# Mutations at the interface of a minibinder with moxZ

The target is the protein moxZ from Paracoccus.

Target sequence: MAPADAAPDWLEVEDPRTPEAFLAGASGLPAAQLAPSLATLTAHYRESPRMIANRVLQLWREYPDVSLDRMMADLVPPADAPQQSLGPVAQQYRVLRDRGADHAEALAGARGGAGR

Starting binder sequence: LKELLKIVKKEKKIIKRAIRFVYRIKRFVKKLGKKLGIQNKKPYKRVIKILNNIIWALANIKDFLDIQEEILIEKIKQ

Predicted structure:
């Protein structure tokens, strides 16, 4: 089942699921595999783990040619990047993919462009 | 504070309904595109991109409302 065909499911503010369990349920990947990537993203971005989980899932639903865990790993900014928001990075990625860039090209542009 | 929280939750409900509606349209467009064999055609791809952009914009609004909900919940606990 392609994720873009599914009705939306969100991790709501008062949802009892952990963000990694939510992502695991949506992706079919083990929560233990997703938890380290989510923790790393949370350390580098301003958003809460809940918001990051919803954002990366939404991004993956639009571009499912890359696995969710790879998407999350590749969204980690360089160690010396300033504190930033994931939302603009994800939006720049979307713009580049819509213009024909592949995953690697879109990520390179999104991480460089959002940091500026 | 509790009245503001109710308003935020009501607004979120409206936004969530709008997002679900656009997803239903997207699902219908995908089914029709598959049935008609046009999934590789530019007009089909453009419609899907537009629907995705609408969903993204609505999701940004929901994120803002989620932040307000979190703030209000925390303040009520104090």
């Amino acid at each position: 089942m392609a994720p873009a065909d599914a009705a939306p499911d969100w991790l709501e503010v008062e949802d009892p699921r952990t963000p990694e369990a939510f992502l695991a349920g949506a992706s079919g990947l083990p929560a233990a595999q997703l938890a380290p990537s989510l923790a790393t993203l949370t350390a580098h971005y301003r958003e809460s783990p809940r918001m990051i989980a919803n954002r990366v899932l939404q991004l993956w639903r639009e571009y499912p040619d890359v696995s969710l865990d790879r998407m999350m790993a590749d969204l980690v900014p360089p160690a010396d990047a300033p504190q930033q928001s994931l939302g603009p990075v994800a939006q720049q990625y979307r713009v580049l993919r819509d213009r024909g860039a592949d995953h690697a090209e879109a990520l390179a542009g999104a991480r460089g462009g959002a940091g500026r | 504070l509790k009245e503001l929280l109710k308003i935020v939750k009501k607004e979120k409900k409206i936004i969530k309904r709008a997002i679900r509606f656009v997803y239903r349209i997207k699902r219908f467009v995908k089914k029709l595109g598959k049935k008609l064999g046009i999934q590789n055609k530019k007009p089909y791809k453009r419609v899907i991109k537009i629907l995705n952009n609408i969903i993204w914009a609505l999701a940004n609004i929901k994120d803002f409302l989620d932040i307000q909900e979190e703030i209000l919940i925390e303040k009520i606990k104090q």

Nothing here was measured at the bench: all structures and effects on binding are computed predictions.

## Contacts along the target's N-terminal loop

Our model estimates that K9Y greatly diminishes binding relative to the starting design, which serves as the reference until a variant improves on it. Lys9, in the binder's first helix, forms a salt bridge with target Glu14. Tyr9 makes no lasting contact, and binder Ile73 also loses its packing on Glu14. A neutral ring cannot replace the charge pair, which probably helps hold this end of the binder against the loop.

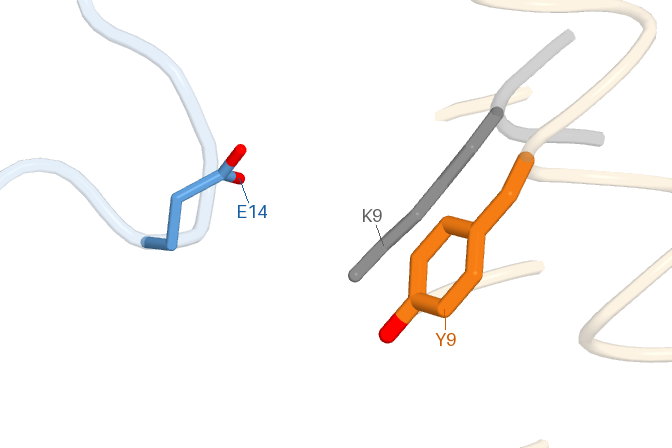
K9Y beside target Glu14, with the old side chain in gray, the new one in orange and the target in blue. In every panel, a dashed line is a polar contact in that particular model; only those that persist from model to model count as bonds in the text.

K30W is predicted to weaken binding to the target sharply. Binder Lys30 pairs with target Asp5, whereas Trp30 lies along the target from Asp5 to Pro8 and hydrogen bonds to the backbone of Asp5 and Ala6. The binder shifts, gaining hydrogen bonds to target Glu62 but losing those to Gln91 and Asp98 and a salt bridge to Glu12. Its Lys62 also comes close to the like charge of target Arg50. The bulky ring seems to win local contacts at the expense of the overall fit.

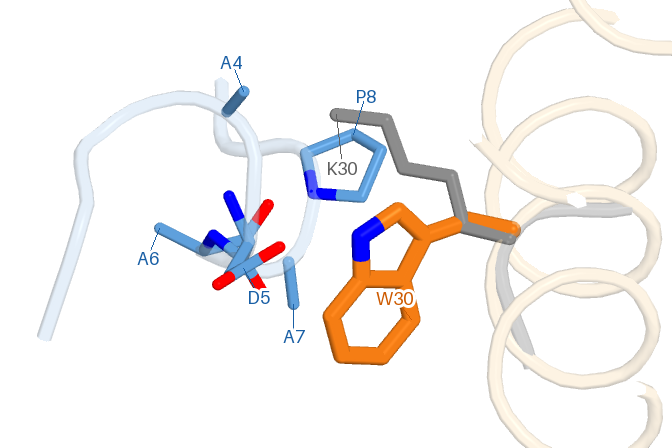
K30W with target Ala4 to Pro8, the old binder superimposed on the new pose.

Bottom line on I73E: much poorer predicted binding. Ile73, in the binder's second helix, rests against target Glu14, while Glu73 finds no stable partner. The salt bridges from binder Lys9 and Lys12 disappear too, as does the packing of binder Lys16 on target Trp10. A likely cause is repulsion between the new carboxylate and an already acidic loop.

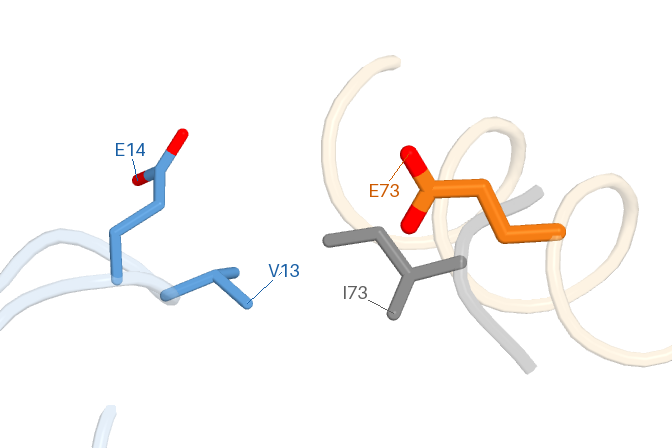
I73E beside target Val13 and Glu14.

The K16R variant is expected to leave this binder far less able to bind the target. Binder Lys16 lies against target Trp10 and pairs with Glu12. Arginine keeps the salt bridge but packs on Glu12 instead of Trp10. Among other rearrangements, binder Lys9 loses target Glu14 and binder Glu70 leaves target Val13. The charge is conserved, so the broader guanidinium group may be altering how the loop sits.

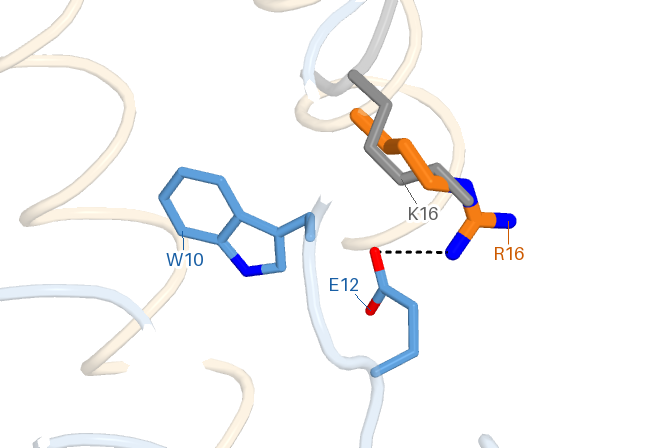
K16R with target Trp10 and Glu12.

Upon K12A, the modelled complex with the target forms more readily. Binder Lys12 makes a salt bridge with target Glu12, and alanine gives this up without a contact of its own. Target Trp10 changes partners, however: it leaves binder Lys16, packs against binder Ala59 and Asp63, and hydrogen bonds to binder Asp66. Glu12 still has other lysines to pair with, and shortening this one may let the tryptophan settle against the second helix. K12A is carried forward as the new reference.

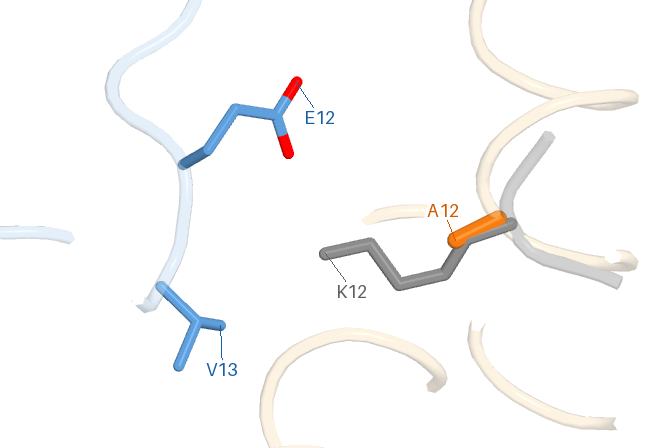
K12A near target Glu12 and Val13.

Our model estimates that I73V diminishes binding compared with the K12A reference. Binder Ile73 packs against target Glu14, which valine, one carbon smaller, only grazes. Together with I73E, this suggests that the position needs a nonpolar side chain long enough to reach the aliphatic part of the glutamate.

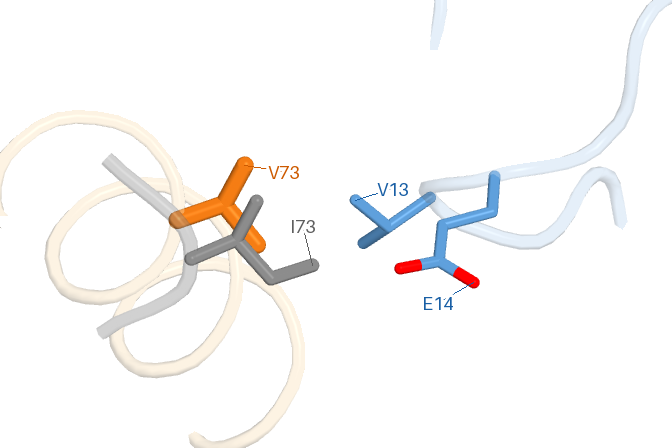
I73V beside target Val13 and Glu14.

Combining R27L, K62P and D66N is predicted to weaken binding severely. In the reference, binder Arg27 brushes target Asp5 and Ala6, and binder Lys62 packs on target Trp10 and pairs with Glu12. Binder Asp66 hydrogen bonds to Trp10, touches target Val13 and pairs with target Arg50. The variant cannot be placed reliably on the target, so its contacts are unknown. Proline may distort the second helix, and asparagine lacks the charge to pair with Arg50, but no single mutation can be assigned the loss.

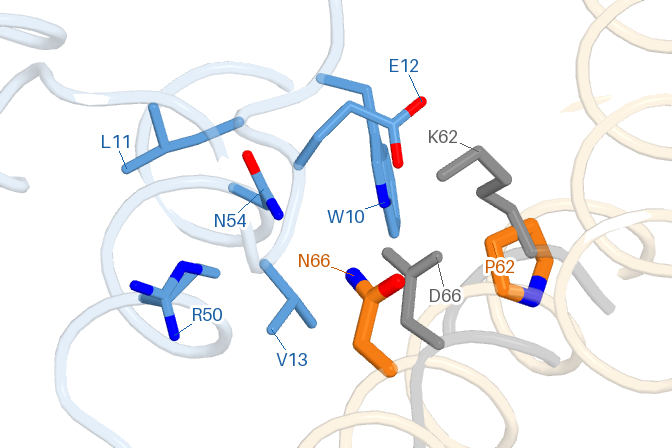
K62P and D66N with target Trp10 to Val13, Arg50 and Asn54.

Bottom line on R27K: predicted binding essentially unaffected. The glancing contact of binder Arg27 with target Asp5 and Ala6 disappears, as does the salt bridge from binder Lys30 to Asp5. Neither appears to contribute much, perhaps because charge pairs at an exposed edge compete with water. The reference keeps Arg27.

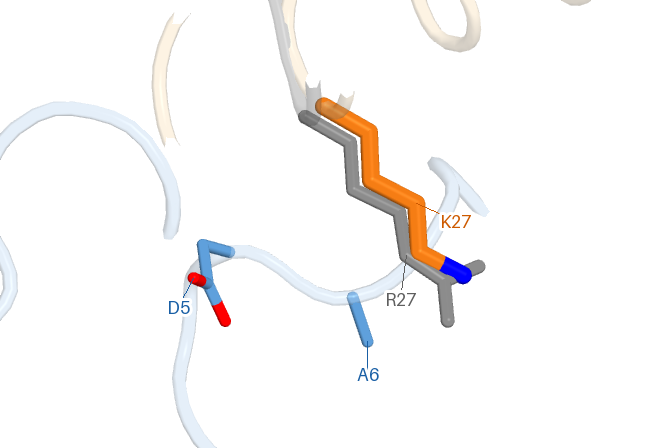
R27K near target Asp5 and Ala6.

The E69D variant is expected to leave the binder less able to bind the target. Like binder Glu69, Asp69 packs on target Val13 and sits near the negative charge of target Glu14. The bridge from binder Lys30 to target Asp5 is lost, but R27K loses it without penalty. The contacts therefore do not explain the result, though a shorter side chain might fit Val13 less well.

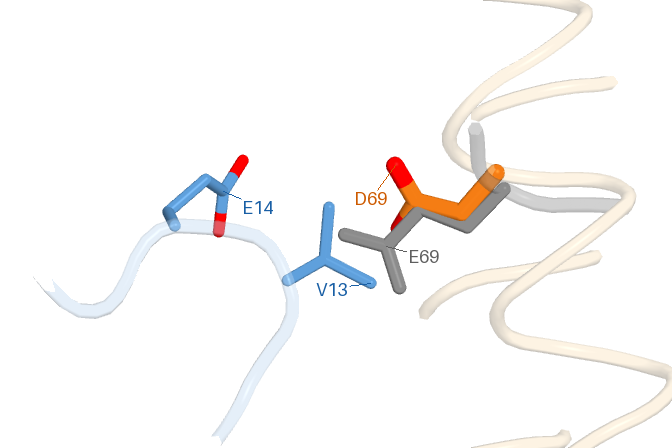
E69D beside target Val13 and Glu14.

## The middle of the binder's first helix

Upon Y23K, the complex is predicted to form more readily. Binder Tyr23 lies against target Ala7 and Pro8, whereas Lys23 only skims target Asp9. Binder Lys30 loses its bridge to target Asp5, and binder Trp56 its contact with target Leu59. These losses offer no clear reason for a gain, although a positive charge near the acidic loop could help. The reference now carries K12A and Y23K.

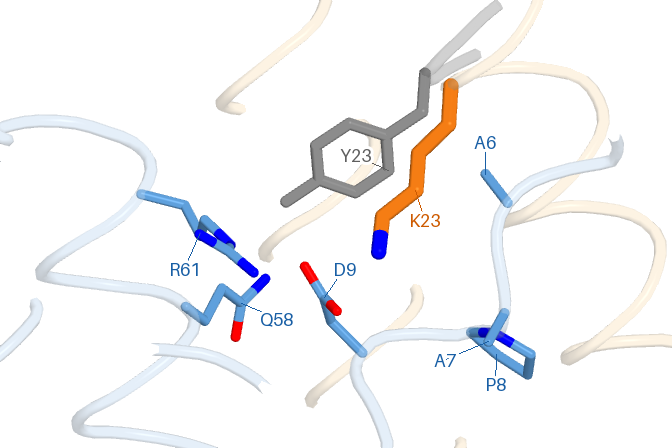
Y23K with target Ala6 to Asp9, Gln58 and Arg61.

Our model estimates that I25E does not appreciably change binding. Neither isoleucine nor glutamate at binder position 25 keeps any contact with the target, which probably explains why so large a change in chemistry is tolerated. The reference is unchanged.

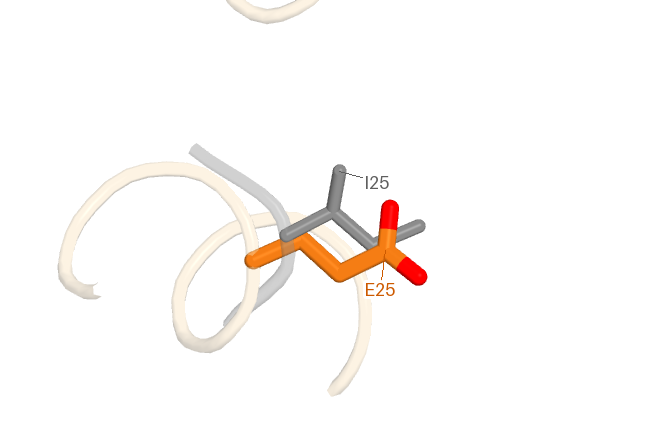
I25E on the binder, with no target residue close enough to draw.

## The binder's second helix and its neighbours

E69Q leaves predicted binding to the target about the same. Binder Gln69 still packs on target Val13, and the like-charge pairing with target Glu14 is gone, to no evident benefit. Since glutamine is tolerated and aspartate is not, length seems to matter more here than charge. Glu69 stays in the reference.

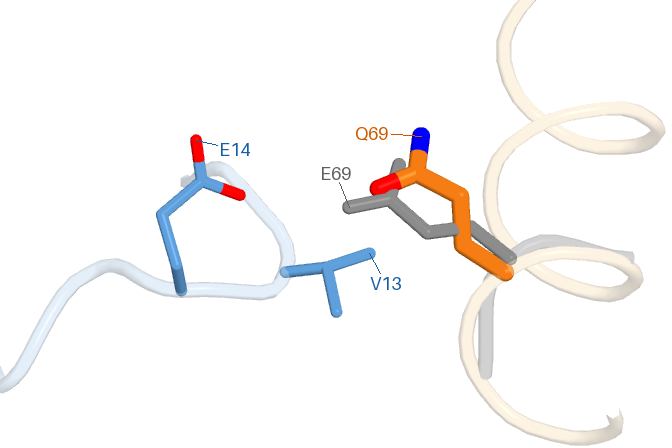
E69Q beside target Val13 and Glu14.

Bottom line on N52L: poorer computed binding. Both asparagine and leucine at binder position 52 pack on target Glu62 and hydrogen bond through their backbone to target Arg94, and binder Lys23 even gains a salt bridge with target Asp9. The contacts do not account for the decline. One possibility is that a polar amide suits these charged surroundings better than a hydrocarbon does.

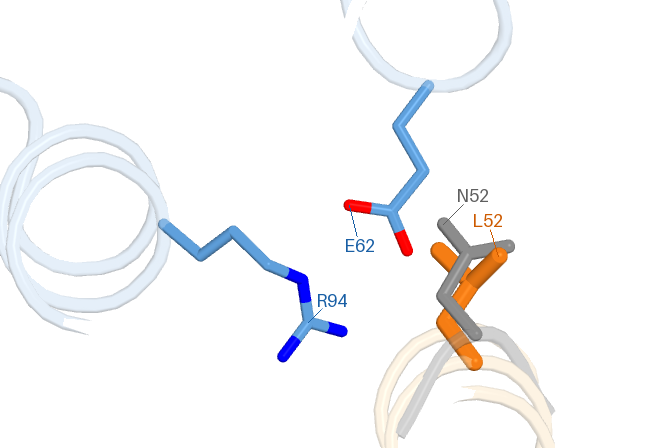
N52L with target Glu62 and Arg94.

The variant combining K23Y, I25E and A59G is expected to leave the binder better able to bind the target. Binder Ala59 packs on target Trp10, while Gly59 instead makes a backbone hydrogen bond to target Arg55. The restored Tyr23 packs on target Asp9 and Arg61, where lysine only skimmed Asp9, and Glu25 stays out of contact. Binder Ile19 meets Trp10, binder Ile55 meets target Gln58, and binder Lys26 hydrogen bonds to the backbone of Arg61, while binder Lys16 gives up its bridge to target Glu12.

Removing the methyl group at position 59 may let the binder sit closer to the target's helix, giving Tyr23 different partners from those it had before. That reading fits the earlier results at positions 23 and 25, but no variant isolates A59G, so the gain belongs to the set. All three mutations enter the reference.

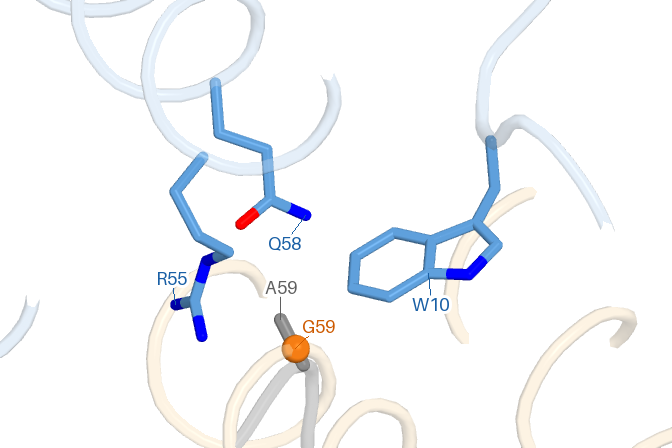
A59G with target Trp10, Arg55 and Gln58.

Upon I67L, the modelled complex forms less readily. Binder Ile67 packs against target Met51, but leucine loses that contact and only brushes target Arg50. The first helix changes partners too: binder Ile19 and Tyr23 move onto target Pro8 and away from Trp10, Asp9 and Arg61, and binder Lys16 regains target Glu12. The two side chains are isomers, so the position of the branch probably matters to the fit against Met51.

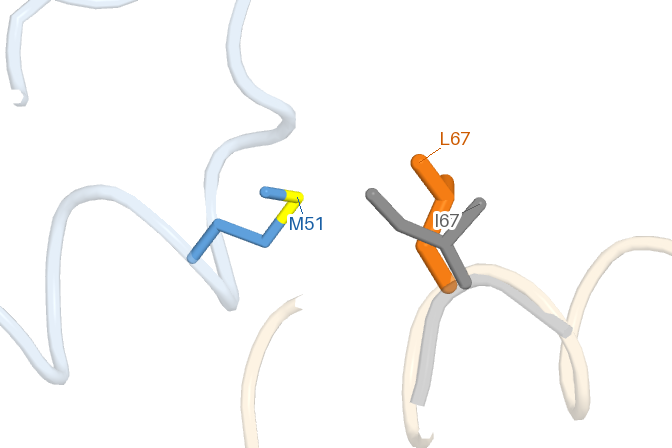
I67L beside target Met51.

Our model estimates that N53M, K62M and I67V together greatly diminish binding. Binder Asn53 hydrogen bonds to target Arg94, whereas Met53 hardly reaches target Gln91. Binder Met62 keeps the lysine's packing on target Trp10 but not its salt bridge to Glu12, and binder Val67 still touches target Met51. The binder shifts, with Ile19 and Tyr23 losing their reference packing despite new contacts from Lys16 and Tyr23. The missing polar links are a plausible cause, but the three effects cannot be separated.

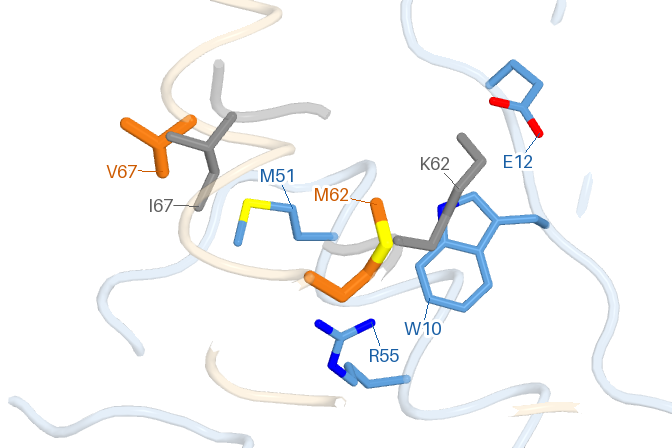
K62M and I67V with target Trp10, Glu12, Met51 and Arg55.

## Charges facing target Glu12 and Glu14

Combining K9R, K16R and E69D is predicted to weaken binding greatly. Binder Arg9 lacks the lysine's bridge to target Glu14, and binder Asp69 no longer holds target Val13. Binder Arg16 packs on target Glu12, which Lys16 only grazes in this reference. Farther off, binder Tyr23 and Lys26 lose target Arg61, and binder Ile55 loses target Gln58. Every charge is conserved, which points to side-chain length and shape. K16R and E69D are each unfavorable alone on earlier references, while the share of K9R is unknown.

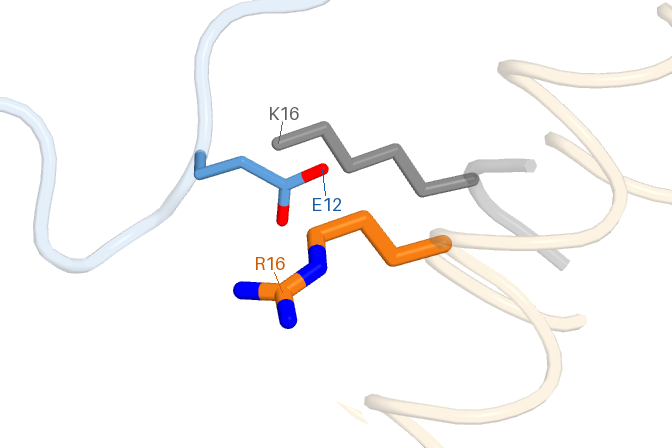
K16R beside target Glu12.

## What moxZ wants from a binder

The best design overall is the reference produced by K23Y, I25E and A59G. With Tyr23 restored, it differs from the start by K12A, I25E and A59G. It is predicted to bind far better than the starting design, and its interface is modelled with confidence.

Final binder sequence: LKELLKIVKKEAKIIKRAIRFVYREKRFVKKLGKKLGIQNKKPYKRVIKILNNIIWALGNIKDFLDIQEEILIEKIKQ

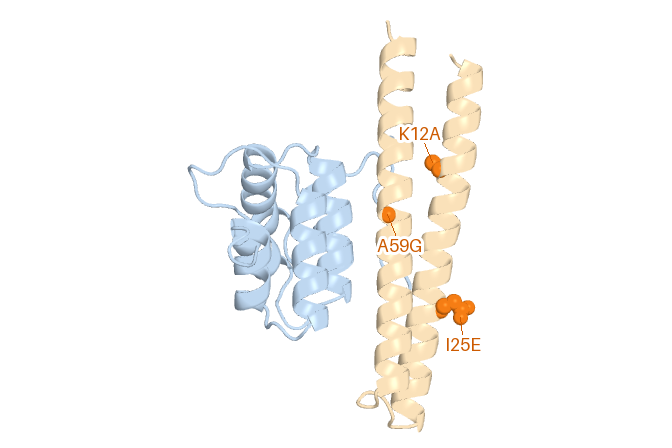
The whole final complex, with the target in pale blue, the binder in pale orange and the side chains that differ from the start as orange spheres.

The predictions favor an interface carried mainly by the binder's second helix, with acidic side chains facing the target's arginines: Asp63 pairs with Arg55, and Asp66 and Glu70 with Arg50. Binder Trp56 supplies a large aromatic surface among target Arg55, Gln58, Leu59, Ala90 and Arg94, and hydrogen bonds to Gln91. Of these binder residues only Asp66 is mutated, and never alone, so their importance is inferred largely from the structure. Nearby, the favored design keeps polar amides at binder positions 52, 53 and 60, and isoleucine at 67 against target Met51.

Along the target's acidic loop, the predictions favor binder Lys9 and Ile73 at Glu14, binder Lys62 at Glu12, and glutamate or glutamine at binder position 69 against Val13. Target Trp10 is surrounded by binder Ile19, Lys62, Asp63 and Asp66. Small residues also have a place in the binder: alanine at 12 and, alongside Tyr23 and Glu25, glycine at 59. Binder positions 25 and 27 tolerate the single mutations tried.

The predictions argue against aromatic replacements at binder positions 9 and 30, leucine at 52, negative charge at 73 and, probably, proline within the second helix. They also warn against treating conservative mutations as harmless, since K16R, I67L, E69D and I73V each lower predicted binding.